Acyl carrier protein from Stutzerimonas nitrititolerans poses a problem of mixed chemistry: the site considered here sets exposed hydrophobic side chains on helices among aspartates and glutamates, which are costly to bury without a partner. The binder was a nanobody, numbered sequentially along its chain, as was the target. The effects on binding described below may be plausible, but they and the structures were computed, never measured.

Target sequence: MAIVTSQEIKNAFLKANVDFDINTLKADVAFREQGVDSLDFATLLLSIEEAFGVSIPDDKMESLQTIDQICSFVVEHTA

Starting nanobody: QVQLVESGGGLVQAGGSLRLSCAASGSSFIILIQGWYRQAPGKQRELVATIDSRGRITYADSVKGRFTISRDNAKNTVYLQMNSLKPEDTAVYYCRHWVIPEDPLRSYWGQGTQVTVSS

Each variant carried mutations in the nanobody and was compared with the parent sequence, the best design up to that point.

## Variant 1

In silico, isoleucine 33 to leucine with arginine 96 to tyrosine lowered affinity sharply. In CDR1, Ile33 had rested against the target's Leu39, Ala42, Thr43 and Leu46, while Arg96 in CDR3 had formed a salt bridge with its Glu49. Tyrosine cannot supply that charge, although no reliable pose emerged to show what replaced these contacts.

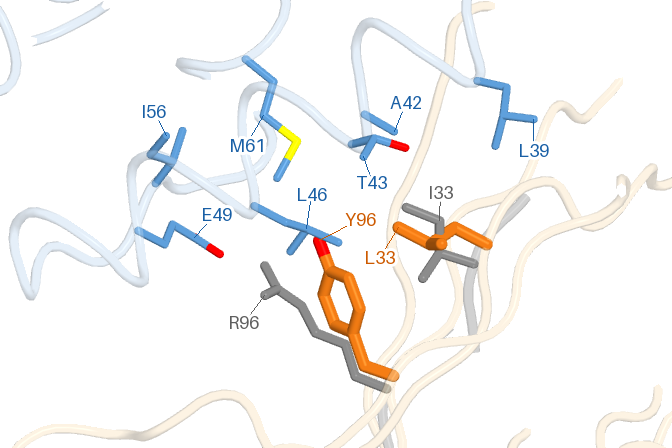
Mutations at 33 and 96 near target Leu46 and Glu49, with old side chains gray, new ones orange and target residues blue. Only one of the repeated predictions is pictured each time, with dashes for its possible hydrogen bonds; the text follows the consensus of the predictions, so the two can differ.

## Variant 2

The predicted outcome for leucine 32 to alanine with leucine 105 to phenylalanine was a draw. Alanine lost the target's Ser38 and only grazed Leu39. Phenylalanine retained the target's Phe41 and Met61 but not Ala42, and the binder's Asp103 approached the like-charged Glu62.

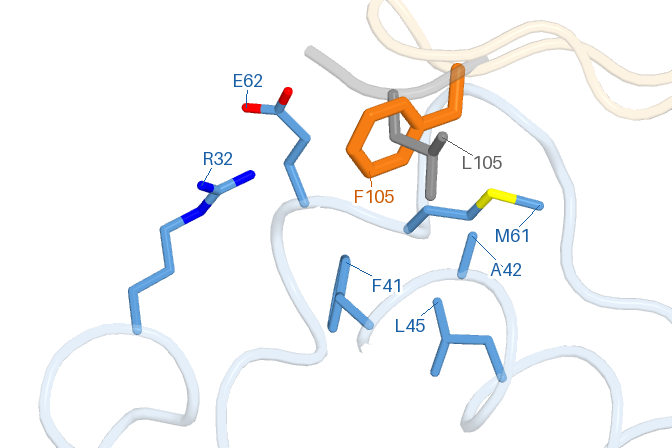
Leucine 105 to phenylalanine near target Phe41 and Met61.

## Variant 3

Isoleucine 33 to asparagine with isoleucine 100 to valine was predicted to bind far worse than the parent. The complex could not be modelled reliably. Ile100 had merely brushed the target's Ser38, so the likelier cause was a polar amide facing the largely hydrophobic patch that Ile33 had covered.

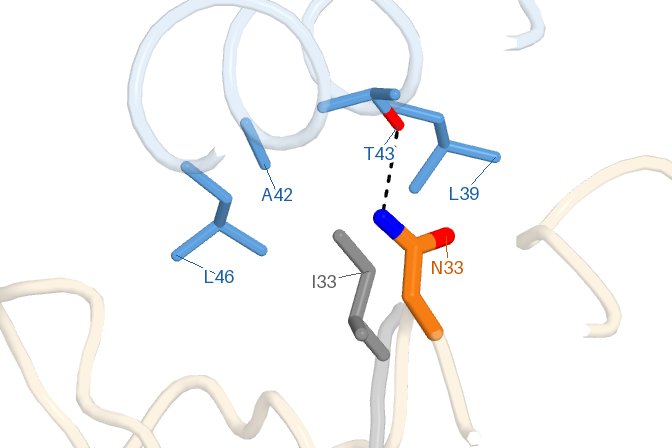
Isoleucine 33 to asparagine near target Leu39, Ala42 and Leu46.

## Variant 4

With isoleucine 33 to leucine and arginine 106 to lysine, computed affinity roughly matched the parent's. Leu33 retained only the target's Leu46, which framework Leu47 now also touched, and Lys106 stayed against its Asp58. Tolerance of leucine here implicated the Arg96 mutation in variant 1.

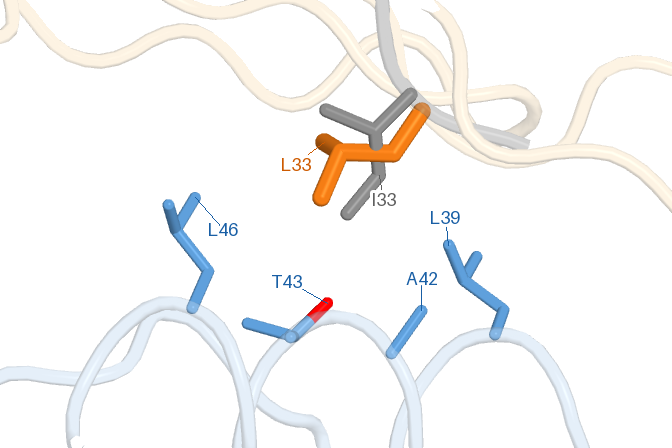
Isoleucine 33 to leucine near target Thr43 and Leu46.

## Variant 5

The predicted result of aspartate 52 to tyrosine with serine 107 to glutamate was a large loss. Asp52 in CDR2 had lain against the target's Leu39, and the Ser107 backbone had hydrogen-bonded to its Asp58. With no dependable pose, crowding by tyrosine and repulsion between glutamate and Asp58 both remained possible.

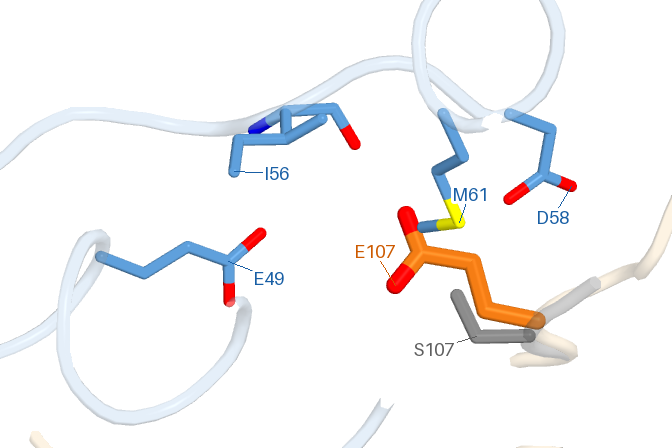
Serine 107 to glutamate, laid onto the parent's pose, near target Asp58.

## Variant 6

Aspartate 52 to valine with arginine 96 to lysine was expected to bind far more weakly, and yielded no trustworthy pose. Lysine preserved the charge but may have lacked the reach or geometry to pair with the target's Glu49. Replacing Asp52 could equally have been responsible.

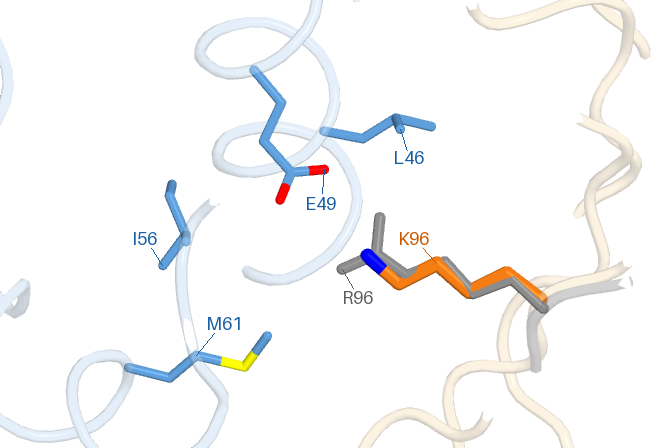
Arginine 96 to lysine near target Glu49.

## Variant 7

In silico, arginine 56 to lysine with serine 107 to asparagine left affinity about level. Lys56 kept the salt bridge to the target's Asp19 but lost the one to Asp40, along with the hydrogen bond to the Asn17 backbone. Asn107 added a hydrogen bond to the target's Asp58, perhaps compensating.

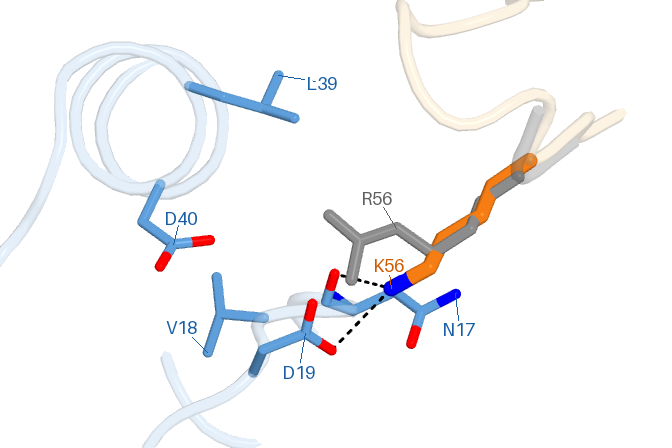
Arginine 56 to lysine near target Asn17, Asp19 and Asp40.

## Variant 8

The computed outcome for arginine 96 to tryptophan with serine 107 to alanine was a large loss, without a credible pose. Alanine could in principle preserve the backbone hydrogen bond to the target's Asp58, so suspicion again fell on removing the partner of Glu49.

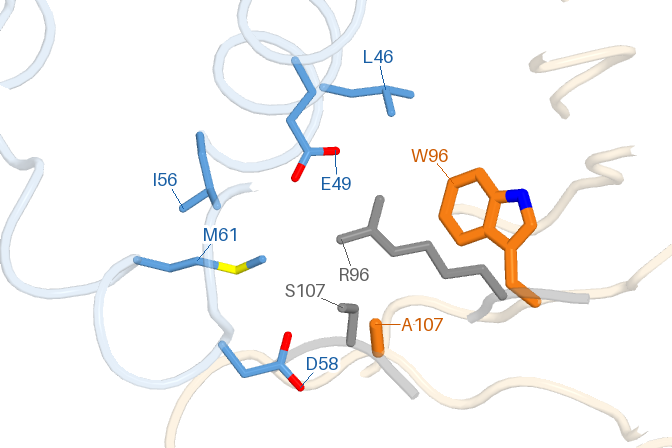
Mutations at 96 and 107 near target Glu49 and Asp58.

## Variant 9

Proline 104 to arginine with leucine 105 to phenylalanine was predicted to bind better than the parent. Arg104 lay against the target's Glu62, as proline had, but brought a complementary charge. Phe105 kept the target's Phe41 and Met61 and exchanged Ala42 for Ser38. Phenylalanine had brought no net gain in variant 2, which hinted at arginine without isolating it. Both mutations were carried forward.

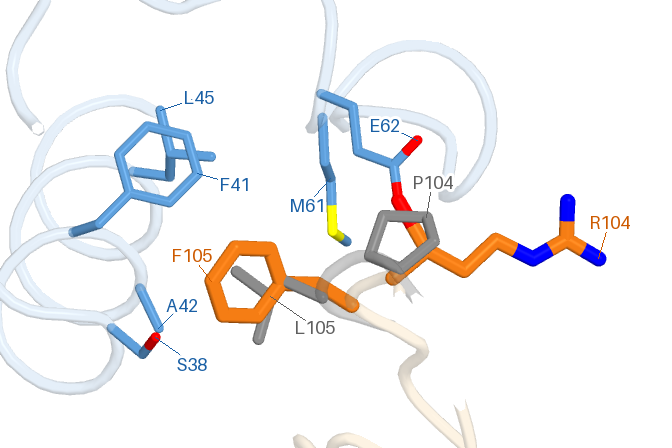
Mutations at 104 and 105 near target Phe41, Met61 and Glu62.

## Variant 10

With glutamine 34 to serine and tryptophan 98 to phenylalanine, modelled affinity was on par with the parent's. Position 34 made no persistent target contact either way. The smaller ring at 98 gave up the target's Ala42 and Leu45 but kept Leu46 and Met61, apparently enough in this background.

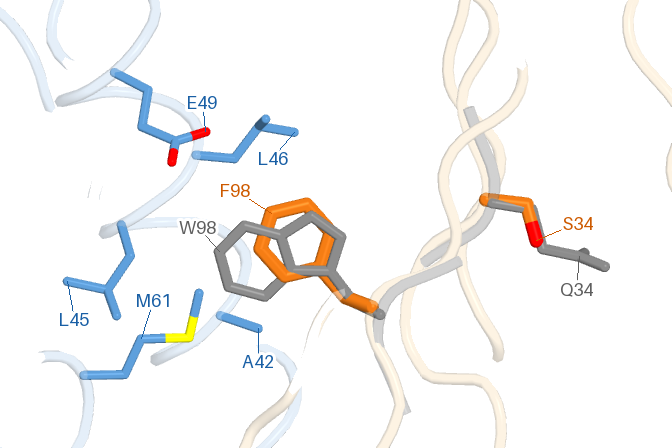
Mutations at 34 and 98 near target Leu45, Leu46 and Met61.

## Variant 11

The predicted outcome for proline 101 to leucine with serine 107 to threonine was a gain. Thr107 retained the backbone hydrogen bond to the target's Asp58, added another to that residue and touched Met61, as suits a side chain bearing both hydroxyl and methyl groups. Position 101 made no lasting target contact, though it may have altered the loop's shape. Both entered the parent sequence.

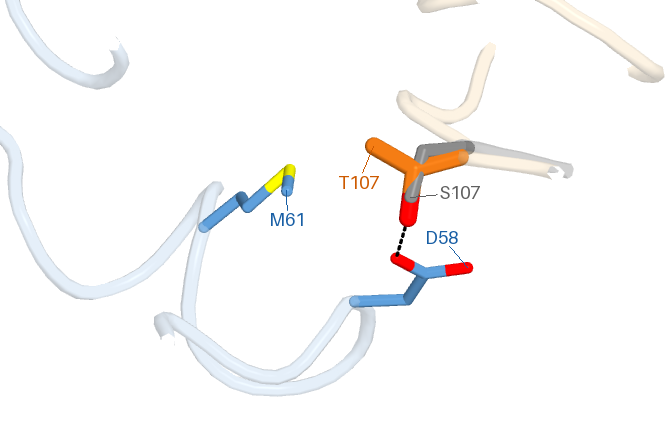
Serine 107 to threonine near target Asp58 and Met61.

## Variant 12

Phenylalanine 105 to glutamine with arginine 106 to lysine was computed to bind more tightly than the parent. Gln105 gave up the phenylalanine's contacts with the target's Met61 and Glu62, including a backbone hydrogen bond, but stayed against Phe41 and hydrogen-bonded to the Ser38 backbone. Arg104 now formed a salt bridge with Glu62, while Thr107 left Met61. Position 106 only skimmed Asp58 before and after, suggesting that the new polar contacts mattered more. Both mutations were retained.

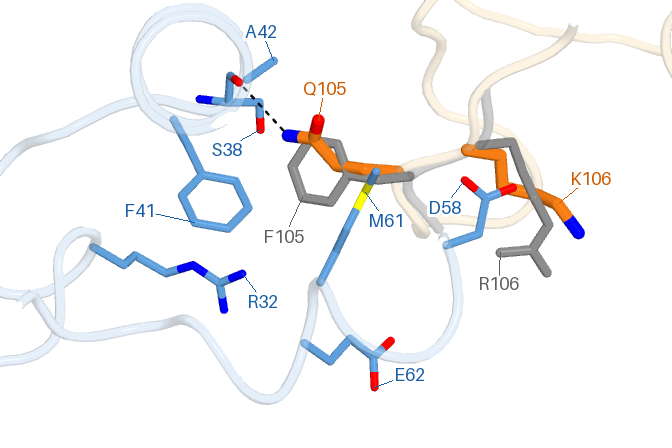
Mutations at 105 and 106 near target Ser38, Phe41 and Glu62.

## Variant 13

In silico, isoleucine 33 to phenylalanine with arginine 96 to glycine reduced affinity steeply, leaving the pose uncertain. Glycine removed the partner of the target's Glu49, and the ring at 33 may have been too bulky beside its Ala42, Thr43 and Leu46.

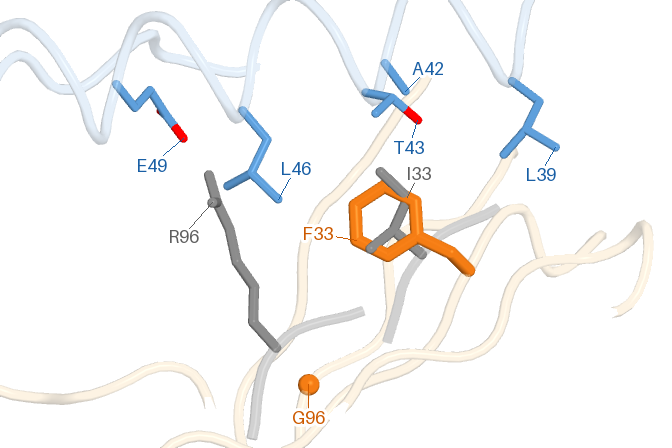
Mutations at 33 and 96 near target Leu46 and Glu49.

## Variant 14

The computed result of leucine 32 to threonine with tryptophan 98 to phenylalanine was a loss. Thr32 kept the target's Leu39 but lost Ser38. Phe98 kept Ala42 and Leu46 but lost Leu45 and, unlike in variant 10, Met61. Each position had tolerated a smaller residue earlier, so trimming both may have removed too much hydrophobic cover, despite new contacts elsewhere in CDR3.

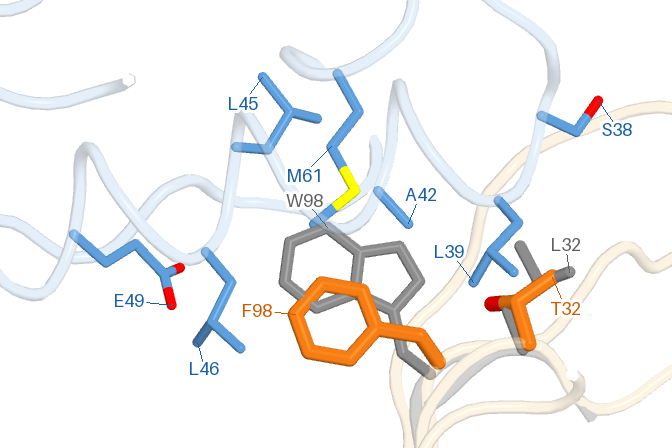
Mutations at 32 and 98 near target Leu39, Leu45 and Met61.

## Variant 15

Tryptophan 98 to valine with glutamine 105 to valine was predicted to bind worse than the parent. Val98 reached only the target's Leu46. Val105 still touched Phe41 but lost the hydrogen bond to Ser38, and Thr107 lost one to Asp58. Gains elsewhere, including a hydrogen bond from the binder's Thr58 to the target's Asn17, apparently did not compensate.

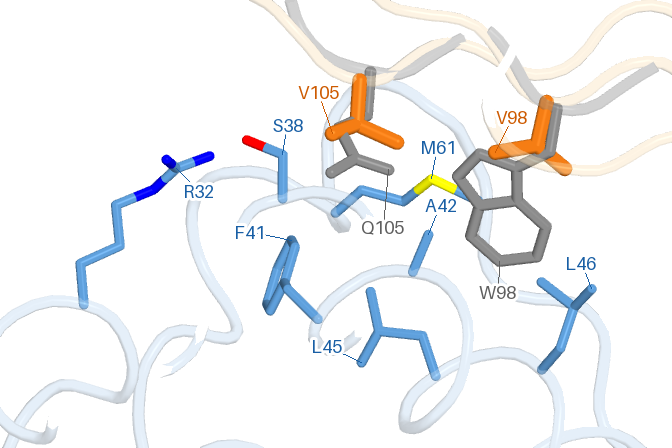
Valines at 98 and 105 near target Phe41 and Leu46.

## Variant 16

With arginine 96 to tyrosine and glutamine 105 to arginine, predicted affinity fell far below the parent's. Tyr96 lost the salt bridge to the target's Glu49 and scarcely reached Leu46. Arg105 stayed against Phe41 but lost the Ser38 hydrogen bond, and its salt bridge to Glu62 merely replaced that of Arg104.

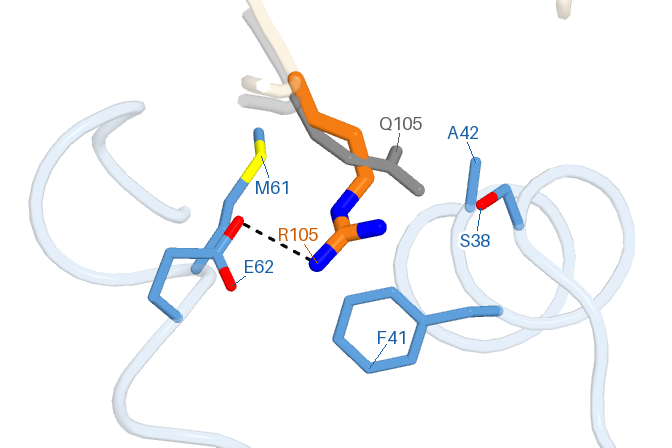
Glutamine 105 to arginine near target Phe41 and Glu62.

## The resulting design

Variant 12 was the best overall, with a confidently modelled interface and far stronger predicted binding than the starting nanobody. Its new residues, Leu101, Arg104, Gln105, Lys106 and Thr107, all lay in CDR3.

Final sequence: QVQLVESGGGLVQAGGSLRLSCAASGSSFIILIQGWYRQAPGKQRELVATIDSRGRITYADSVKGRFTISRDNAKNTVYLQMNSLKPEDTAVYYCRHWVILEDRQKTYWGQGTQVTVSS

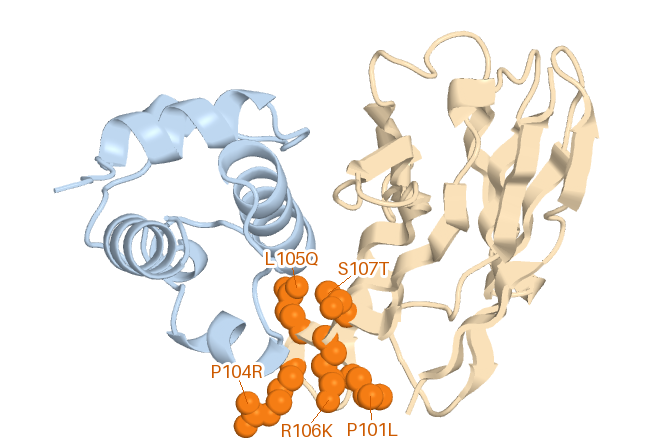
The final complex, with the target pale blue, the binder pale orange and mutated side chains as orange spheres.

The predictions favored a hydrophobic center ringed by partners for the target's acids. At the center, they favored an aliphatic residue at binder position 33 against the target's Leu46, and an aromatic at 98, preferably tryptophan, spanning its Ala42, Leu45, Leu46 and Met61. Around these, Arg96 paired with the target's Glu49, Arg104 with Glu62, and Arg54 and Arg56 with the acidic cluster around Asp19 and Asp40. Polar residues suited positions 105 and 107, with glutamine bonding to the target's Ser38 backbone and threonine to its Asp58.

Every variant lacking Arg96 or Asp52 was predicted to bind far worse, although each carried a second mutation. With the same caveat, the predictions argued against a polar or bulky residue at 33, an acid at 107, and shrinking positions 32 and 98 together.